Researcher: The target is invasion associated locus B (IalB) protein from Hyphomicrobium, possibly a single domain of it: MRTIIASAILAFALAGTAAAQSVDLVEKQGAWSIYADTATPKGVCFIAAQPQAVEPLGANRGPIFFYITAWPKEGVKAEPSIKVGYPVKPDAEMSVTVGTDTFKLFVKGERGFVSDPNEELKLIESLKKGSNAFVKATSARGTATTDTYSLSGLSTALDKLAATCSG

The starting design is a 79-residue minibinder: SEEERKKIKAEEILSEIEKGVEVPDLPEEDKEFLRKLIEKIKAGGTPLEDVPELRALYKAMLEDHLEQILEKNEGFFNQ

Predicted structure:
């Protein structure tokens, strides 16, 4: 229901913040790579991983990533989000499961993220303790996918993210 | 202070929401949702974190900004 509103407001807000930027790979830690915009004061930094397994196999998808982003200018230290490589069905549920904990995601286009800060913190804590994360989503055409992410190196990558983007 | 920065950000977002309500091509249902959100924020005088709908919109803005950054770095998606 609110997808159109979010898109319209997003377009207006981003017009003032959009810039040509470059990010560089700083380091890899297990399954996770650390990227930083070192050319901009308080520039964005993030860690990213690709899934180690996808279901179903052979689907035609764009880039698939799990990000955890630091936005120093905004005071955001660790914001998890996922890109699934296809337009997500607007009213379909999207989720991340770590161990026995399942976190519902707000969907925007091809991406999902956590809007509630308490759930966001719980997700980060679960990721640091877990071995794998499972991302489930449904395409606009009705195809359900499950992407499996290794959490190997994630805790170290988060430490490096904080060190790279600390003020 | 961080509280002052959050207040300034909420005011900027509120200004953009108000402009969105004036967009002629927006469905009336969406305009009514934005008007109710504006009333809720003004009535409460609340920081960004205390209005769930505003927080969700702010995070969506950050995600679109990240996507724009990644799109301009074409090599990232081809690695």
């Amino acid at each position: 229901m609110r997808t159109i509103i979010a898109s319209a407001i997003l377009a207006f807000a981003l017009a003032g913040t959009a810039a040509a930027q470059s990010v560089d790979l700083v380091e890899k830690q297990g399954a996770w790579s650390i990227y930083a915009d070192t050319a901009t004061p308080k520039g964005v930094c993030f860690i990213a991983a690709q899934p180690q397994a996808v279901e179903p196999l052979g689907a035609n998808r764009g880039p698939i990533f799990f990000y955890i982003t630091a936005w120093p200018k905004e005071g955001v230290k660790a914001e998890p989000s996922i890109k699934v490589g296809y337009p997500v069905k607007p009213d379909a549920e999207m989720s991340v499961t770590v161990g026995t904990d399942t976190f519902k995601l707000f969907v925007k286009g091809e991406r999902g993220f956590v809007s509630d800060p308490n759930e966001e913190l719980k997700l980060i804590e679960s990721l640091k303790k877990g071995s794998n994360a499972f991302v489930k989503a449904t395409s606009a055409r009705g195809t359900a996918t499950t992407d499996t992410y290794s959490l190997s190196g994630l805790s170290t990558a988060l430490d490096k993210l904080a060190a790279t983007c600390s003020g | 202070s961080e509280e002052e920065r959050k207040k300034i950000k909420a005011e900027e977002i509120l200004s953009e929401i108000e402009k969105g309500v004036e967009v002629p091509d927006l469905p009336e249902e969406d305009k009514e949702f934005l008007r109710k959100l504006i009333e809720k924020i003004k009535a409460g005088g609340t920081p960004l974190e205390d209005v769930p709908e505003l927080r969700a919109l702010y995070k969506a803005m950050l995600e679109d900004h990240l996507e724009q950054i990644l799109e301009k770095n074409e090599g990232f998606f081809n690695q």

Where does it sit?

Modeller: Its third helix and tail lie across the target's strands and nearby loops. There the target offers aromatic Phe46, Tyr67, Trp71 and Phe113, acidic Glu74, Glu79 and Glu120, and basic Lys83 and Arg111. All structures and outcomes here are computed, so experiments might show otherwise.

Researcher: Each trial modifies the best binder so far, the template. What does A56V do?

Modeller: Binder Ala56, in helix 3, only grazes target Phe113 and Ser115. The substitution is predicted to be helpful and enters the template. Valine rests against both and reaches target Phe106 as the pose shifts, probably filling space that alanine leaves empty.

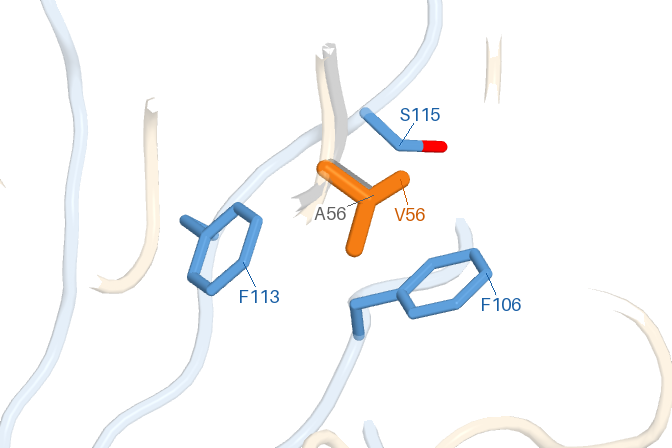
A56V beside target Phe106, Phe113 and Ser115, with the old side chain gray, the new one orange and target residues blue. Each close-up shows one of several predicted models, with close polar atoms joined by dashes; some don't hold up in repeat predictions, and the text doesn't count them.

Researcher: And P52F/L62K, in the same helix?

Modeller: Binder Pro52 has no steady contact, while Leu62 leans on target Trp71. Predicted affinity is much higher, and both are kept. Phe52 meets target Ser115 and Asp116, while Lys62 retains Trp71 and adds salt bridges to target Glu74 and Glu79. Lysine plausibly suits an aromatic ring bordered by acids, having a hydrocarbon stem and a positive tip. The pose also shifts, pairing binder Lys9 with target Asp116, and neither substitution can take sole credit.

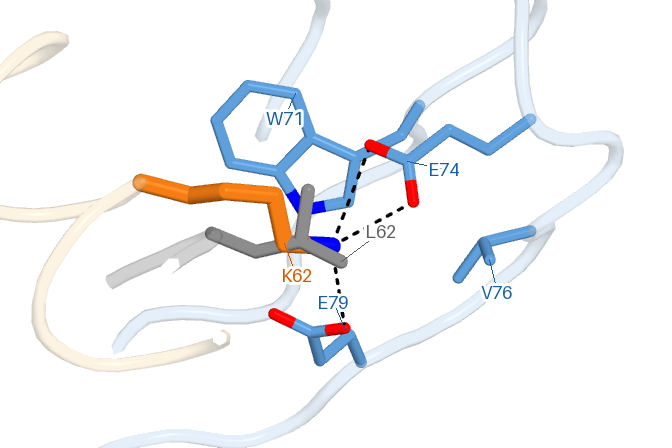
L62K with target Trp71, Glu74 and Glu79.

Researcher: What about N73K/F76I in the tail?

Modeller: Binder Asn73 hydrogen-bonds to the backbone of target Val23, and Phe76 nestles among target Tyr35, Phe46, Ala48, Phe65 and Tyr67. The pair is predicted to be harmless, and the template stays. Lys73 forms a salt bridge with target Asp24, while Ile76 keeps only Tyr35. A gain may offset a loss, or both may matter little.

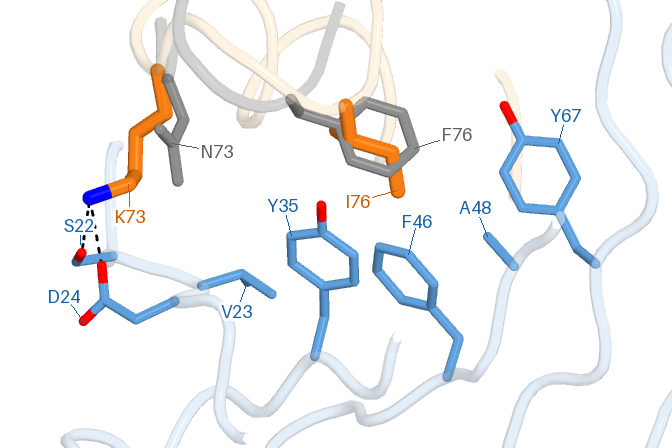
N73K/F76I with target Val23, Asp24, Tyr35 and Phe46.

Researcher: How does R55E/E67D fare?

Modeller: In helix 3, binder Arg55 bonds to the target backbone at Val114 and Ser115, touches Pro117 and pairs with Glu120. Binder Glu67 bridges target Lys83 and Arg111. This variant underperforms badly in silico. In a shifted pose, Asp67 keeps both bridges, but Glu55 has no stable partner. Placing an acid near target Glu120 is the likelier culprit, though the trial doesn't isolate it.

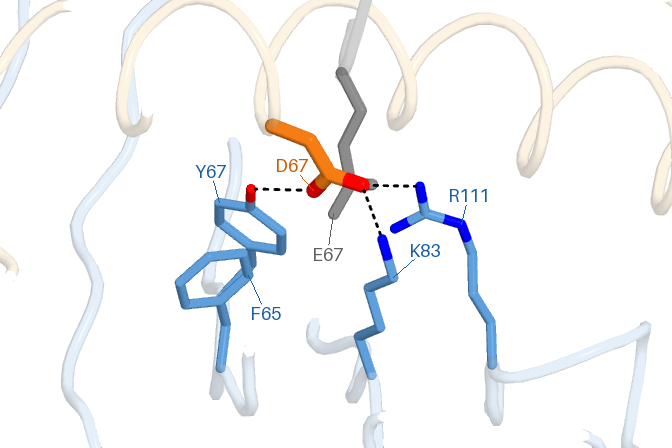
E67D with target Phe65, Tyr67, Lys83 and Arg111.

Researcher: And F52K/R55L?

Modeller: Binder Phe52 and Arg55 both engage the target loop around Ser115. Predicted affinity is lower. Each replacement touches only Ser115, so the cost may come from losing arginine's polar bonds, phenylalanine's broader packing, or both.

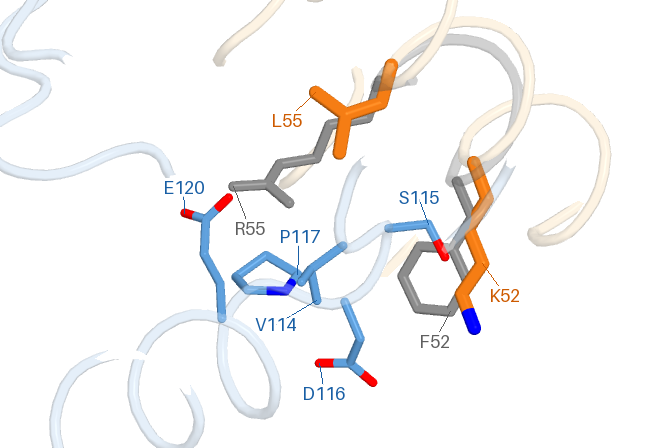
F52K/R55L with target Val114, Ser115, Asp116 and Glu120.

Researcher: What happens with K59W?

Modeller: Binder Lys59, in helix 3, lies against target Glu79 and Phe113, bonds to the Val114 backbone and pairs with Glu120. Tryptophan is predicted to be very harmful. It hydrogen-bonds to Glu79 and retains Phe113, but the binder moves, and its first helix loses target Asp116 and Pro117. The bulky double ring may not fit the earlier arrangement.

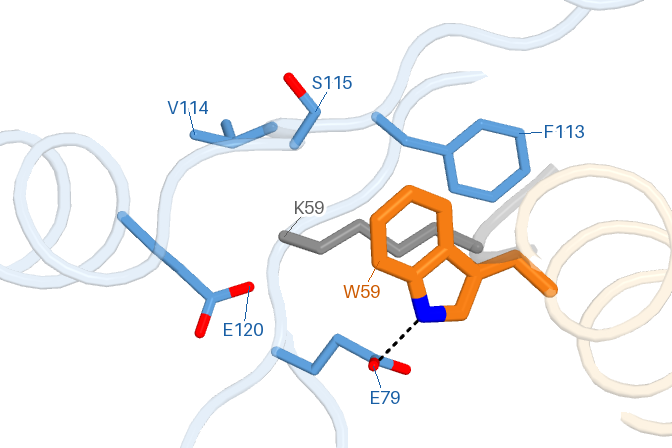
K59W with target Glu79, Phe113 and Glu120.

Researcher: And K59Y?

Modeller: This replaces the same lysine, with its bonds to target Val114 and Glu120. Predicted affinity is about level, so the template stands. Tyrosine contacts target Trp71, Glu79 and Phe113, again in a shifted pose. Positive charge therefore seems dispensable here, and tryptophan's problem is more likely size or shape.

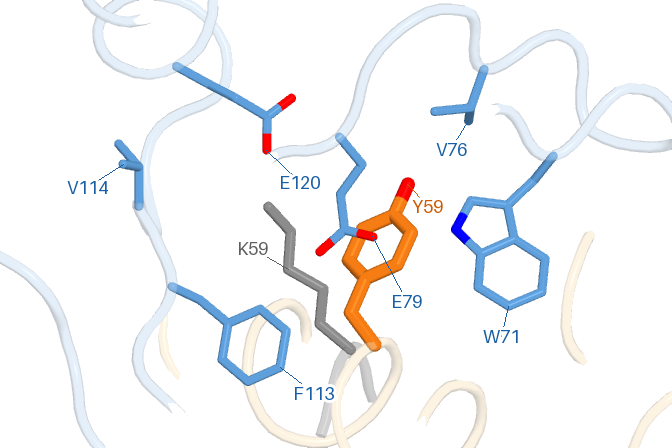
K59Y with target Trp71, Glu79, Phe113 and Glu120.

Researcher: What does D64E change?

Modeller: Binder Asp64, in helix 3, forms a salt bridge with target Arg111. The substitution is neutral in silico and isn't kept. The longer glutamate hardly meets Arg111, suggesting that this bridge contributes little.

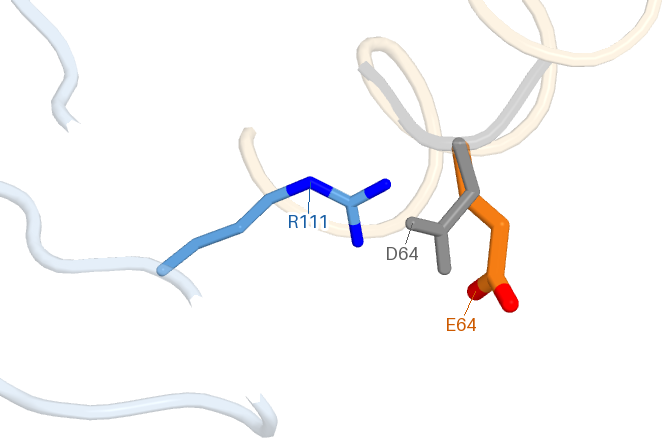
D64E with target Arg111.

Researcher: How about K9S/E67G?

Modeller: Binder Lys9, in helix 1, pairs with target Asp116, and binder Glu67 with target Lys83 and Arg111. Together the substitutions are predicted to be harmful. Neither new residue holds a contact. The missing bridges could explain it, and flexible glycine may also loosen helix 3.

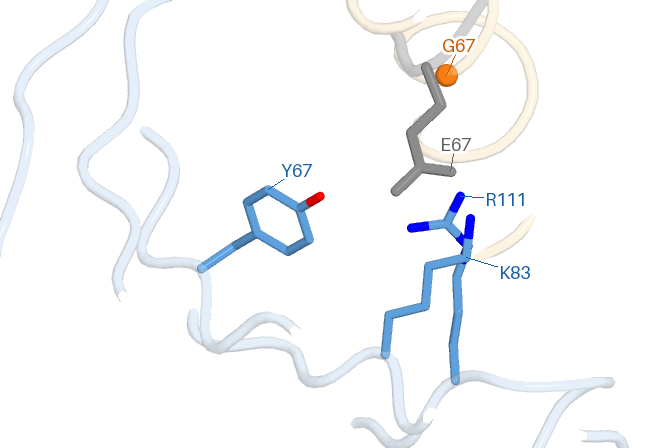
E67G with target Tyr67, Lys83 and Arg111.

Researcher: And A60S?

Modeller: Binder Ala60, in helix 3, sits against target Lys108 and Phe113. Predicted affinity barely moves, and alanine stays. Serine keeps both contacts, presumably because it is nearly as small.

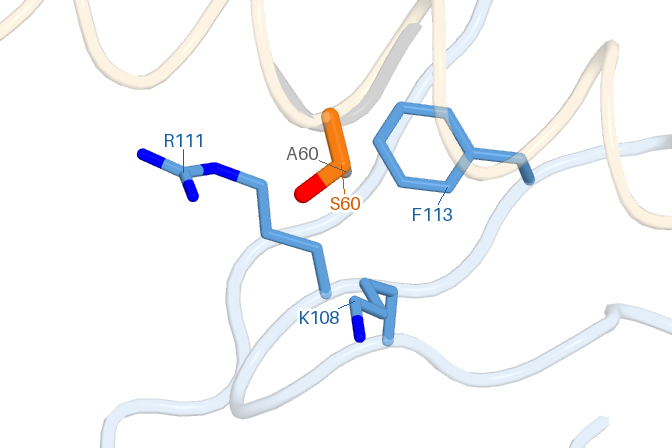
A60S with target Lys108, Arg111 and Phe113.

Researcher: What about F76Y?

Modeller: Binder Phe76 occupies the target's aromatic patch around Tyr35 and Phe46. The added hydroxyl is predicted to be harmless, leaving the template unchanged. Tyr76 touches target Tyr35 and Phe65 and makes a backbone hydrogen bond with Tyr35, perhaps compensating for its reduced packing.

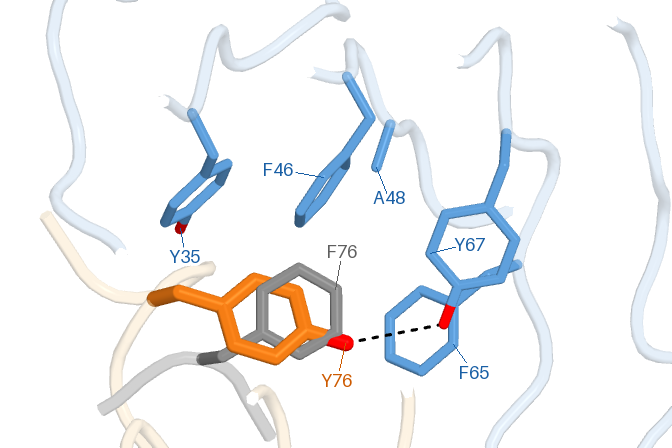
F76Y with target Tyr35, Phe46, Phe65 and Tyr67.

Researcher: How does E63M compare?

Modeller: Binder Glu63, in helix 3, hydrogen-bonds to target Ser81 and pairs with Arg111. Methionine outperforms it in silico and joins the template. Met63 lies against target Tyr67, Arg111 and Phe113, and binder Glu67 gains packing with target Tyr67. A flexible nonpolar chain probably suits these rings better than a carboxylate, which is costly to strip of water.

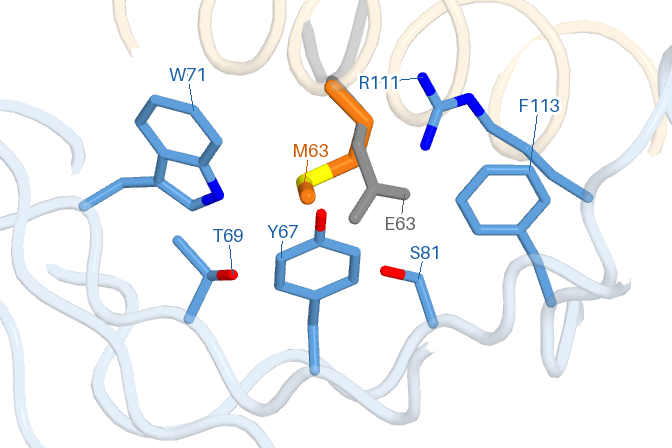
E63M with target Tyr67, Ser81, Arg111 and Phe113.

Researcher: And Y58F?

Modeller: Binder Tyr58, in helix 3, touches and hydrogen-bonds to target Glu74. Predicted affinity is far lower. No reliable pose emerges, so the new contacts are unknown. Since only the hydroxyl is removed, its bond to Glu74 is plausibly an important anchor.

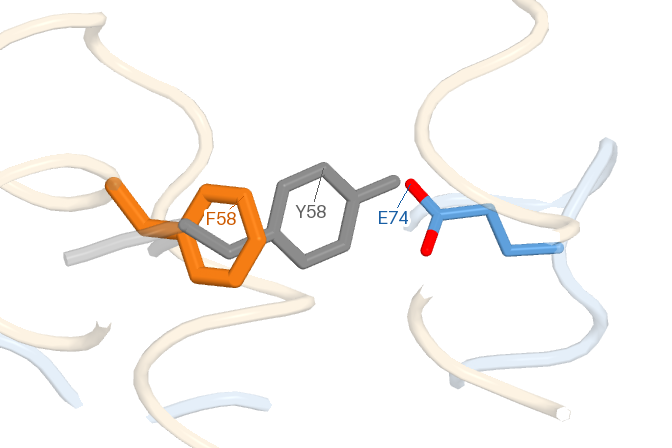
Y58F overlaid on the template's pose, with target Glu74.

Researcher: What does V56W/E67K do?

Modeller: Binder Val56 fits against target Phe106, Phe113 and Ser115, while binder Glu67 engages target Tyr67, Lys83 and Arg111. The pair is predicted to be strongly harmful. The binder cannot be placed with confidence, so explanations are tentative: tryptophan may crowd valine's niche, and lysine may repel the basic patch.

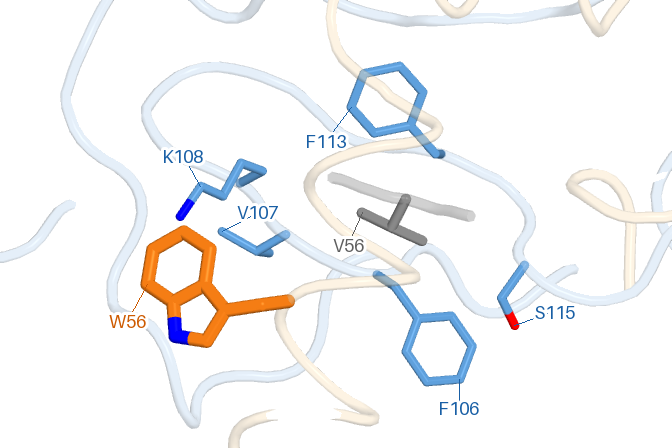
V56W overlaid on the template's pose, with target Phe106, Phe113 and Ser115.

Researcher: And F77N, in the tail?

Modeller: Binder Phe77 rests on target Pro63 and Phe65. The variant roughly matches the template in silico and isn't adopted. Asn77 makes no lasting contact, which suggests that this peripheral packing is expendable.

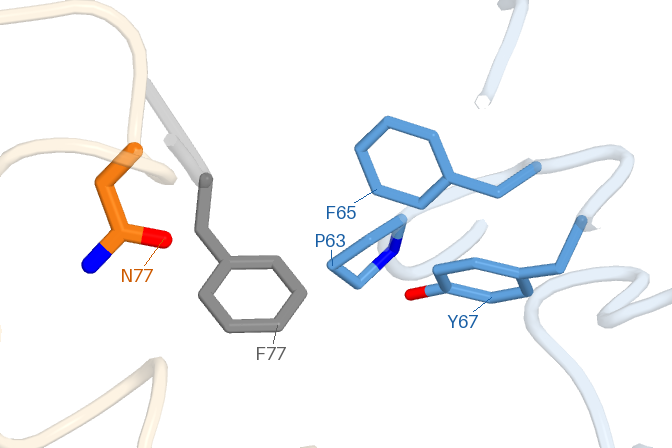
F77N with target Pro63, Phe65 and Tyr67.

Researcher: What about G20D, in helix 1?

Modeller: Binder Gly20 just brushes target Glu74. Aspartate is predicted to be harmless, though the template keeps glycine. Asp20 touches Glu74 despite their like charges, and binder Lys62 regains packing there. The contacts don't clearly explain the tolerance.

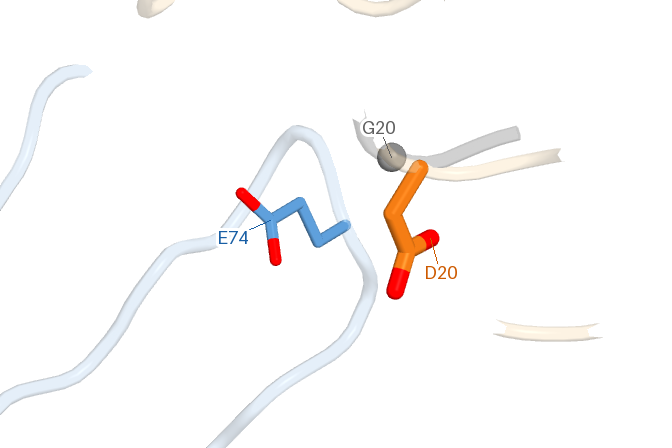
G20D with target Glu74.

Researcher: And K9E/K59Q?

Modeller: Binder Lys9 and Lys59 form salt bridges with target Asp116 and Glu120, respectively. Predicted affinity is essentially unchanged, and the template stays. Glu9 sits near the like-charged Asp116 but hydrogen-bonds to target Asn118. Gln59 hydrogen-bonds to target Glu79 and Glu120 and retains Phe113. These bonds may stand in for the bridges.

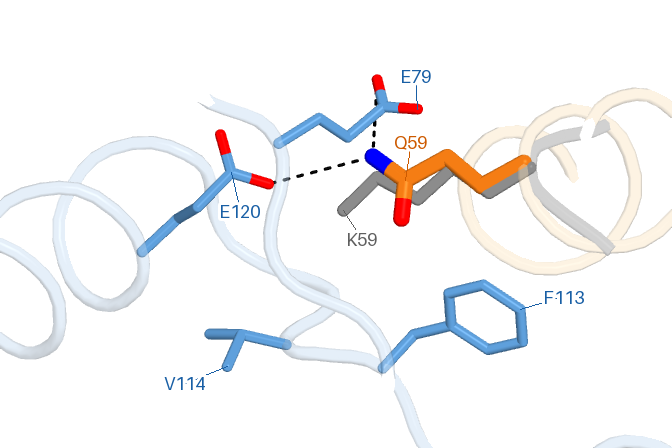
K59Q with target Glu79, Phe113 and Glu120.

Researcher: Which design is best overall?

Modeller: The one carrying P52F/A56V/L62K/E63M, which far outperforms the start in silico and has a confidently modelled interface: SEEERKKIKAEEILSEIEKGVEVPDLPEEDKEFLRKLIEKIKAGGTPLEDVFELRVLYKAMKMDHLEQILEKNEGFFNQ

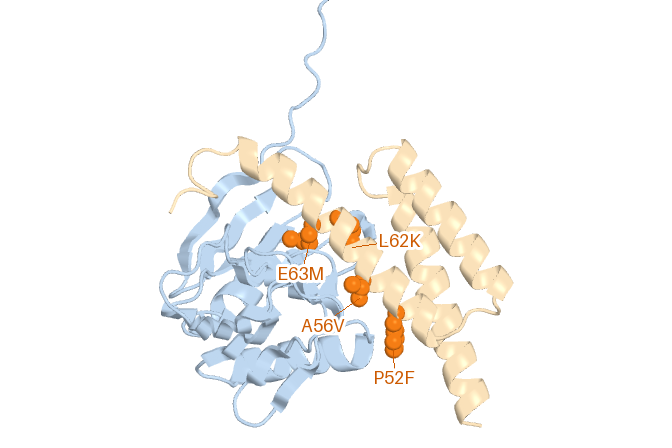
The final complex, with the target pale blue, the binder pale orange and side chains that differ from the start as orange spheres.

Researcher: What does this target want from a binder?

Modeller: The predictions favor an interface carried by helix 3, with moderately sized nonpolar residues, Val56 and Met63, against the aromatic surface around target Phe113. They also favor binder Phe52 and Lys62, assessed only together, beside the target's Ser115 loop and its acids near Trp71.

The likely polar anchors are binder Tyr58 for target Glu74, binder Arg55 for the target's loop backbone and Glu120, and an acid at binder position 67 for target Lys83 and Arg111, although the evidence for positions 55 and 67 comes from paired substitutions. Binder position 59 accepts lysine, tyrosine or, alongside K9E, glutamine, and the tail is forgiving. The predictions argue against tryptophan at 59, removing the hydroxyl at 58 and, less certainly, removing or reversing the charges at 55 and 67.